# A nanobody against the toxin HigB-2

Target, HigB-2 from Enterobacterales: MLFIETEIFTEDVQKLLTDDEFSRFQFFLALNPDYGEVIPETGGLRKVRWVSGGKGKRAGVRVIYFHQVKHYEIRLLLIYRKCSGQVILATVLQ

Starting nanobody: QWQLVESGGGLVQAGGSLRLSCTASGFTVSNYFMGWYRQTAGNEREWVAFILGDSILLYADSVKGRFTISRDNAKNTVYLQMNSLKPEDTAVYYCAAGDEVDELVKQSDEVYWGQGTPVTVSS

Backbone model:
Amino acid sequence: MLFIETEIFTEDVQKLLTDDEFSRFQFFLALNPDYGEVIPETGGLRKVRWVSGGKGKRAGVRVIYFHQVKHYEIRLLLIYRKCSGQVILATVLQ
Amino acid sequence: QWQLVESGGGLVQAGGSLRLSCTASGFTVSNYFMGWYRQTAGNEREWVAFILGDSILLYADSVKGRFTISRDNAKNTVYLQMNSLKPEDTAVYYCAAGDEVDELVKQSDEVYWGQGTPVTVSS
Repeated sequence: MLFIETEIFTEDVQKLLTDDEFSRFQFFLALNPDYGEVIPETGGLRKVRWVSGGKGKRAGVRVIYFHQVKHYEIRLLLIYRKCSGQVILATVLQ
Repeated sequence: QWQLVESGGGLVQAGGSLRLSCTASGFTVSNYFMGWYRQTAGNEREWVAFILGDSILLYADSVKGRFTISRDNAKNTVYLQMNSLKPEDTAVYYCAAGDEVDELVKQSDEVYWGQGTPVTVSS
């Protein structure tokens, strides 16, 4: 399974997840590429909520991705967190 | 209190251009996912374009290459530049805000809507 990141994903993942957390996410998603729910009418984009350490679902990050089945690729588009009804992108915090 | 106000709609000939504006008050547009939808009479609103963060821009297939979504954070405003307009682009255009991508696409009850701006493209 090949992972391809957008520029914004690469910037934000480094600020939102540790290297170990991101490696565990990639391993999980490589074994379960269709785990995220399909977002209708987007051409196959998926959303997955990822929580490290077994905490409740509200404390995790969200990843928007696309599984290109024919090429054995996962395209990681966006990673973000919510707090108090707003999106937190790490690039906005700086 | 939150408010989204669309403007820039009107009557235009096929092949023409319009720029729609959506100005927010009560919240900062860069803290939310923003989008444009359109609706014809008797139909559900359909997705047109989303801006997710600074650089992820999504377009419906029917408008790719003709429409461009953008954001001006200083004016707290989102734009939809519509070029090469066709009669089938005739609709009421709505601005929307949400804090989840899938909820914005699904048009859930957590999505906040503007009042709409009508666009008519004559043949």

The target site centers on strands bearing hydrophobic I64, L78 and V87, polar Y80 and Q86, and positively charged K47, R62 and K82. Around them lie I8, on a helix, and loop residues including T6, I39, E41, L45 and L89.

Every structure and effect on binding here comes from a computational model, with nothing measured. Residues are numbered sequentially along each chain, without an antibody scheme. Each variant makes one swap in the template, the best design so far, and is compared with it.

## CDR1 and CDR2

What does F33Y do in the nanobody's CDR1?

Predicted binding is weaker, so the starting design remains the template. The swap adds a hydroxyl to the aromatic ring, but neither design settles reliably on the target, so there are no contacts to explain the difference.

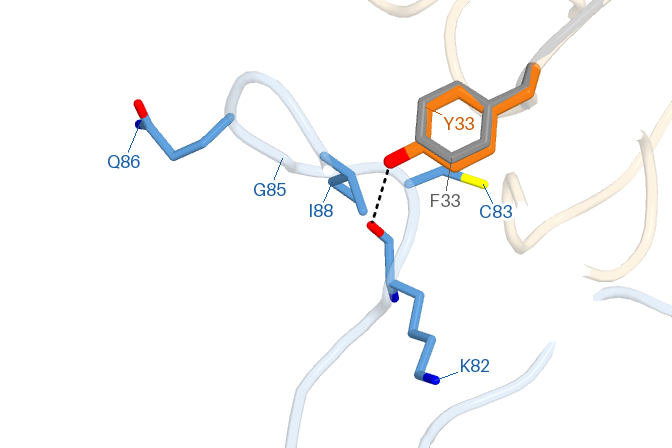
F33Y near target K82 and Q86, with the old binder laid onto the new pose, the old side chain gray, the new one orange and target residues blue. Throughout, dashed lines are the polar contacts of just the one model drawn; the text counts only contacts that most of the models share.

How does S55G, in CDR2, fare?

It is predicted to stabilize the complex and becomes the template. The nanobody now has a defined placement, although G55 itself makes no consistent target contact. Glycine allows backbone angles that serine disfavors, so it may help indirectly by letting the loop turn.

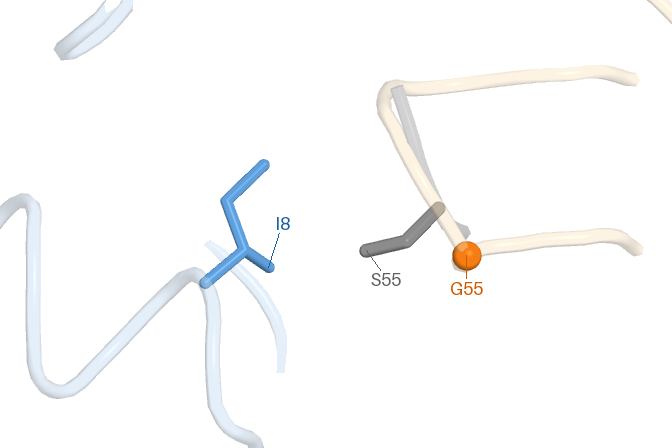
S55G, shown with target I8.

## CDR3 and the CDR2 turn

What happens with V101E, in CDR3?

Predicted binding is far weaker, and valine stays. Binder V101 rests against target I39 and I64, whereas the glutamate variant cannot be placed with confidence. Burying a charge against two isoleucines probably costs hydration with little in return.

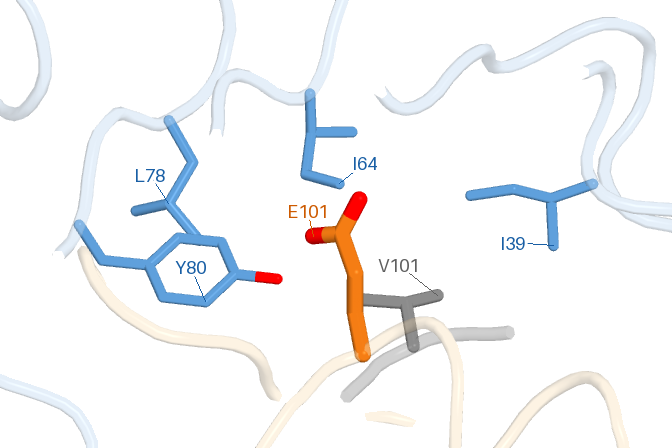
V101E laid onto the template's pose, with target I39, I64, L78 and Y80.

What about G53I, in CDR2?

This swap is predicted to destabilize the complex greatly and is dropped. Binder G53 only grazes target I8 and L89, and with isoleucine the binding arrangement becomes uncertain. Despite those hydrophobic neighbors, there may be no room for a side chain, or the turn may need glycine's flexibility.

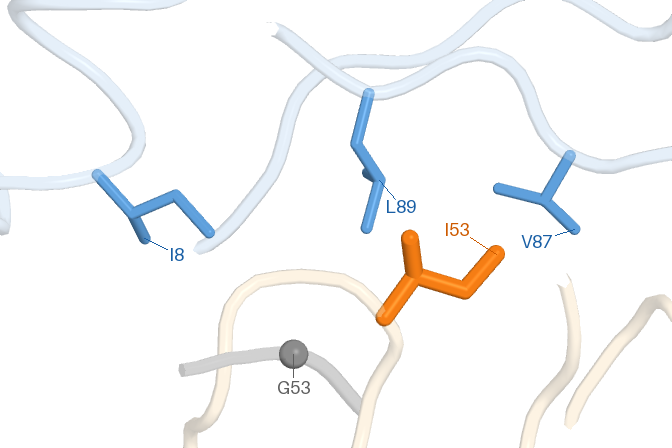
G53I laid onto the template's pose, with target I8, V87 and L89.

How does D102H affect CDR3?

It makes predicted binding much weaker, so aspartate is kept. Binder D102 lies against target I39 and K47 and forms a salt bridge with the lysine, while the variant has no dependable placement. Histidine is bulkier and lacks the negative charge, so it probably cannot replace that pairing.

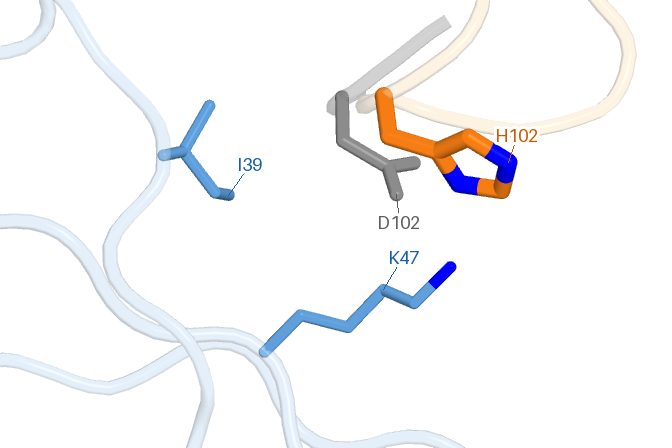
D102H laid onto the template's pose, with target I39 and K47.

And D99T, in the same loop?

Predicted binding is far stronger, and the template becomes S55G/D99T. Binder D99 forms a salt bridge with target K82. T99 instead hydrogen-bonds to K82, stays packed against it, and also touches target Q86 and V87. Meanwhile, binder V105 trades contact with target I39 for E41. Threonine's hydroxyl and methyl seem to suit this partly polar, partly hydrophobic spot better than a charge does.

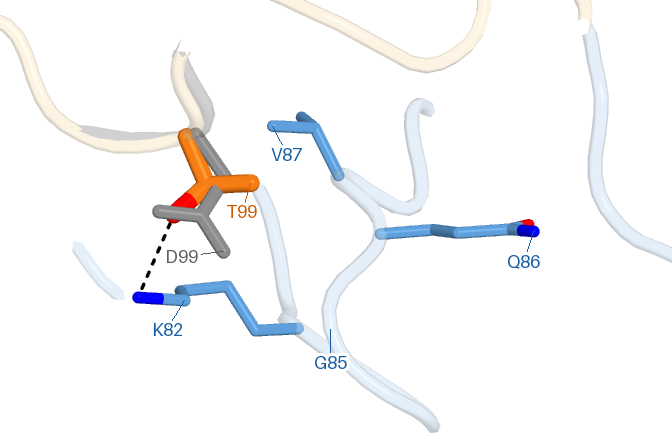
D99T beside target K82, Q86 and V87.

What comes of E100D, one position along?

The swap is predicted to destabilize the complex, and glutamate stays. Both acids form salt bridges with target K47, R62 and K82 and a hydrogen bond to Y80, but the shorter aspartate no longer packs against K47 or Y80. Binder T99 also loses its hydrogen bond to target K82, and binder V105 moves from target E41 back to I39. Added contacts from binder V101 to target I64 and binder D102 to target K47 apparently do not compensate.

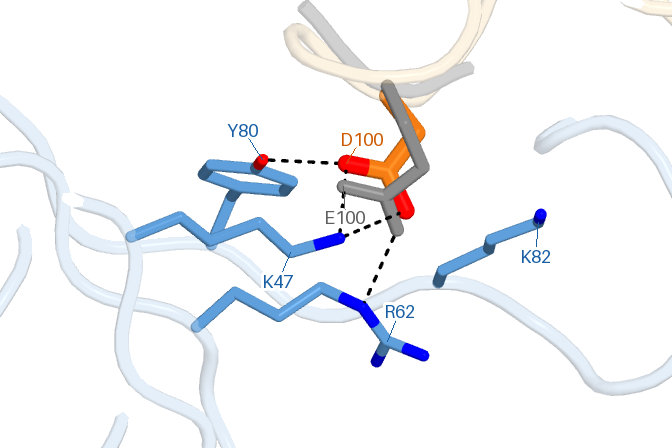
E100D among target K47, R62, Y80 and K82.

How does V101W compare with the template?

Predicted binding is much weaker, so the swap is discarded. Valine touches target I39, while the tryptophan variant finds no reliable position. Both residues are hydrophobic, which suggests that the double ring is too large here.

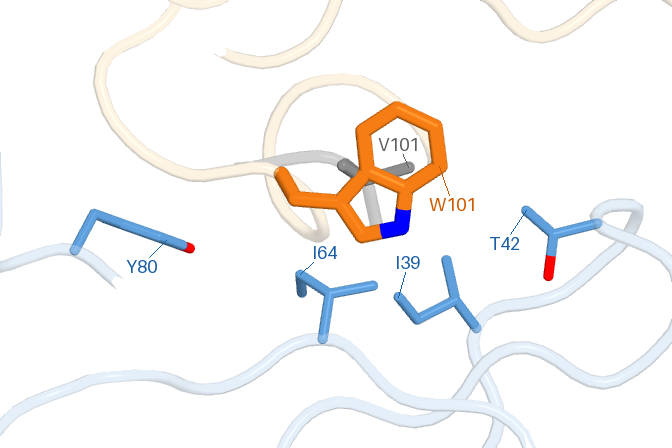
V101W with target I39, T42, I64 and Y80.

## Side chains of CDR1 and CDR2

What does L52Y do in CDR2?

It is predicted to destabilize the complex severely, and leucine is retained. Binder L52 only brushes target L78 and L89, yet tyrosine leaves the nanobody's placement uncertain. Such light contacts do not explain the loss, though a larger, more rigid side chain might crowd the interface or distort the loop.

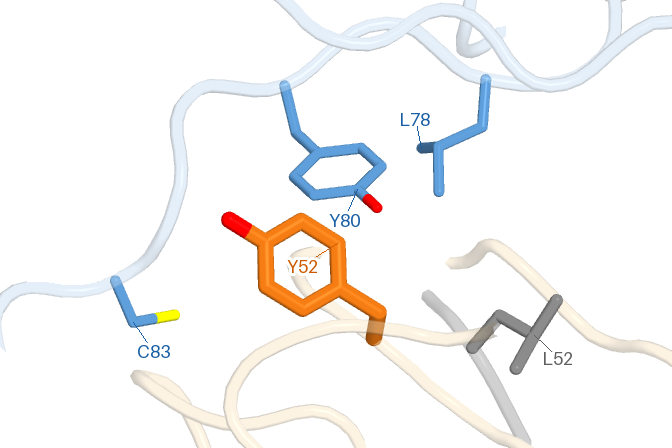
L52Y with target L78, Y80 and C83.

What is the effect of Y32L, in CDR1?

Predicted binding becomes far weaker, so tyrosine stays. Binder Y32 leans on target Q86, and the leucine variant has no well-defined binding arrangement. The flat ring may offer the glutamine a better surface, or help hold CDR1 in shape.

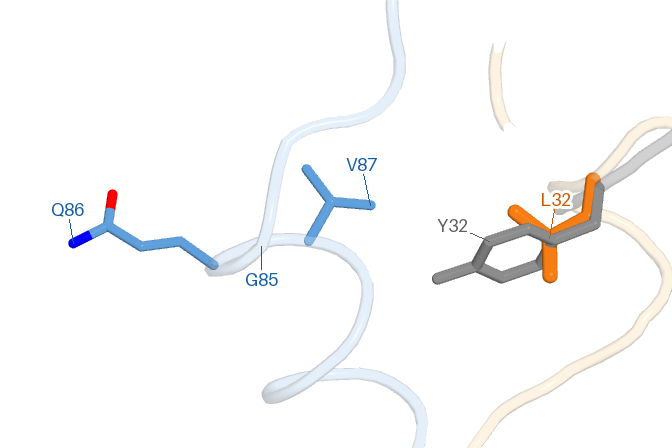
Y32L with target G85, Q86 and V87.

How does I56T, in CDR2, turn out?

This variant's predicted binding is much weaker, and it is set aside. Binder I56 sits against target T6 and I8, whereas T56 hydrogen-bonds to target D12 and the nanobody shifts. Binder F33 loses contact with target L78 and V87. Binder N31 exchanges its backbone hydrogen bond with target V87 for bonds to S84 and G85, and binder W2 meets target I88. The new contacts seem a poor substitute for the lost hydrophobic packing.

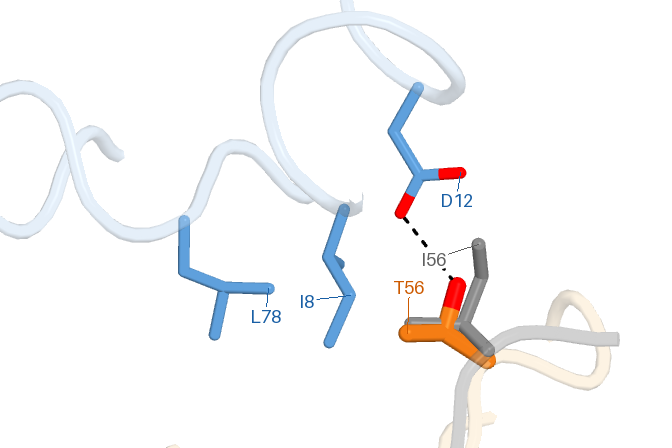
I56T with target I8, D12 and L78, the old binder laid onto the new pose.

## The loops facing target I39, I8 and K82

What follows from V101L, in CDR3?

Predicted binding is stronger, and the template becomes S55G/D99T/V101L. In the outgoing template, valine touches only target I39, while leucine reaches both I39 and I64. Binder V105 also regains contact with target I39. One more carbon and a different branch point probably fill this hydrophobic patch without crowding it.

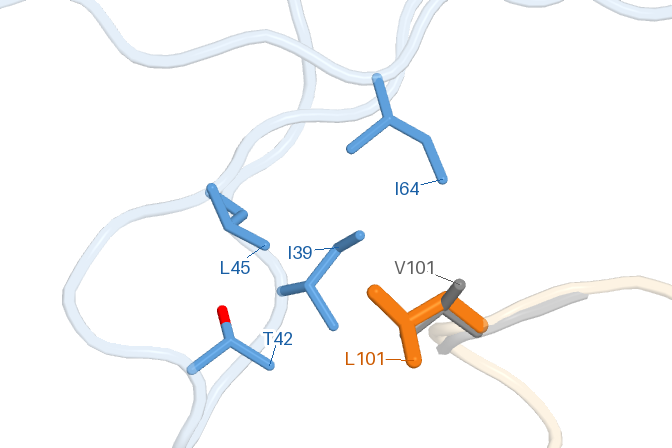
V101L beside target I39, T42, L45 and I64.

What does G53A do to CDR2?

It is predicted to destabilize the complex greatly, so glycine remains. In place of glycine's faint contact with target I8 and L89, there is no trustworthy placement at all. Since a single methyl fares poorly, as isoleucine does, the position seems to need either glycine's minimal size or its backbone freedom.

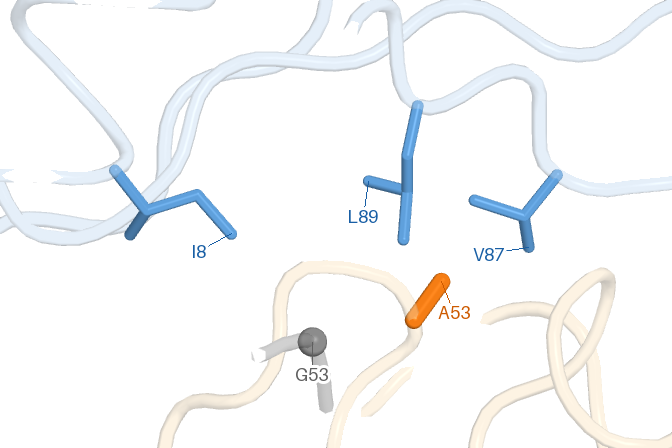
G53A laid onto the template's pose, with target I8, V87 and L89.

How does L101Y fare in CDR3?

Predicted binding is far weaker, and the template is unchanged. Leucine nestles against target I39 and I64, but the tyrosine variant cannot be positioned reliably. Together with the tryptophan result, this suggests that large aromatic rings fit the patch badly.

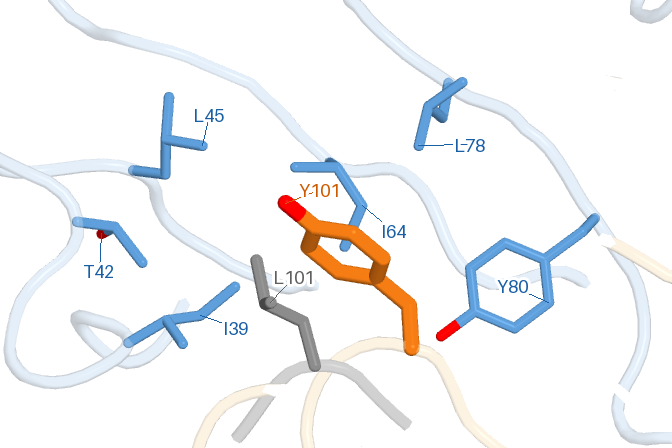
L101Y with target I39, L45, I64 and Y80.

And L101K, at the same position?

Lysine is predicted to destabilize the complex severely and is not kept. Leucine's packing with target I39 and I64 gives way to an uncertain arrangement. As with glutamate, burying a charge is the likely cost, and nearby target K47 may add repulsion.

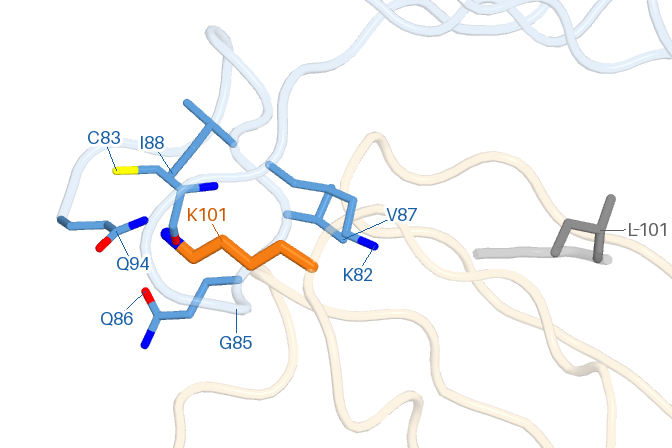
L101K laid onto the template's pose, with target K82, Q86 and V87.

What does E100D do now that the template carries L101?

Predicted binding is again weaker, so E100 stays. Aspartate preserves the salt bridges to target K47, R62 and K82 and the hydrogen bond to Y80, but loses packing against Y80. Binder D102 gains packing with target K47, while binder V105 loses touch with target E41. Both templates point to glutamate's extra methylene supplying a fit that charge alone does not.

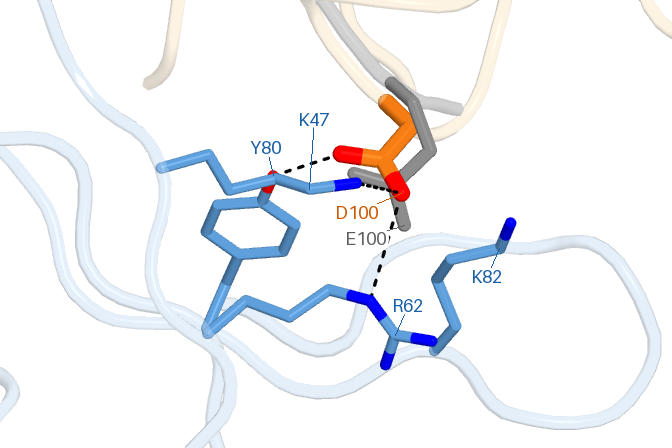
E100D in the L101 template, with target K47, R62, Y80 and K82.

## The whole interface

The best design is S55G/D99T/V101L, with a confidently modelled interface and far stronger predicted binding than the start.

Its sequence: QWQLVESGGGLVQAGGSLRLSCTASGFTVSNYFMGWYRQTAGNEREWVAFILGDGILLYADSVKGRFTISRDNAKNTVYLQMNSLKPEDTAVYYCAAGTELDELVKQSDEVYWGQGTPVTVSS

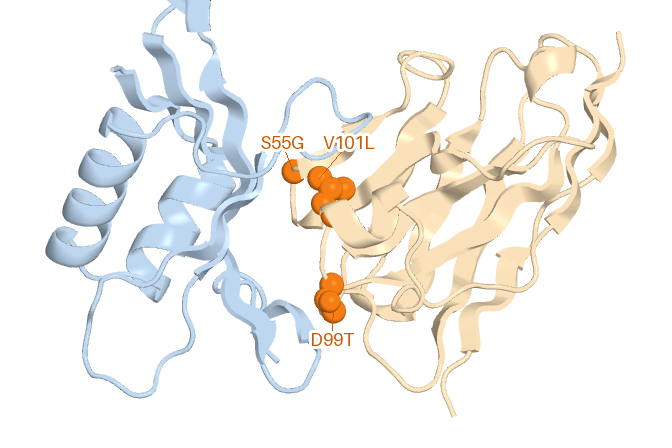
The final complex, with the target pale blue, the binder pale orange and the side chains that differ from the start as orange spheres.

What does HigB-2 want from a binder?

The predictions favor a CDR3 that combines well-placed acids with aliphatic packing. Binder E100 engages target K47, R62, K82 and Y80, and binder D102 pairs with target K47. Neutral threonine is preferred to aspartate at binder position 99. At 101, leucine fits target I39 and I64 best among the residues tried, with binder V105 packing alongside.

In CDR1, the modelled interface uses the N31 backbone to bond with target V87, the Y32 ring against target Q86, and the F33 ring against target L78, Y80 and V87. In CDR2, hydrophobic I56 meets target T6 and I8, and L58 meets target L45. Binder framework residue W47 hydrogen-bonds to target E41.

The predictions also favor glycine at binder positions 53 and 55. They argue against charges or large rings at 101, a shorter acid at 100, histidine at 102, tyrosine at 33 or 52, leucine at 32, and polar threonine at 56.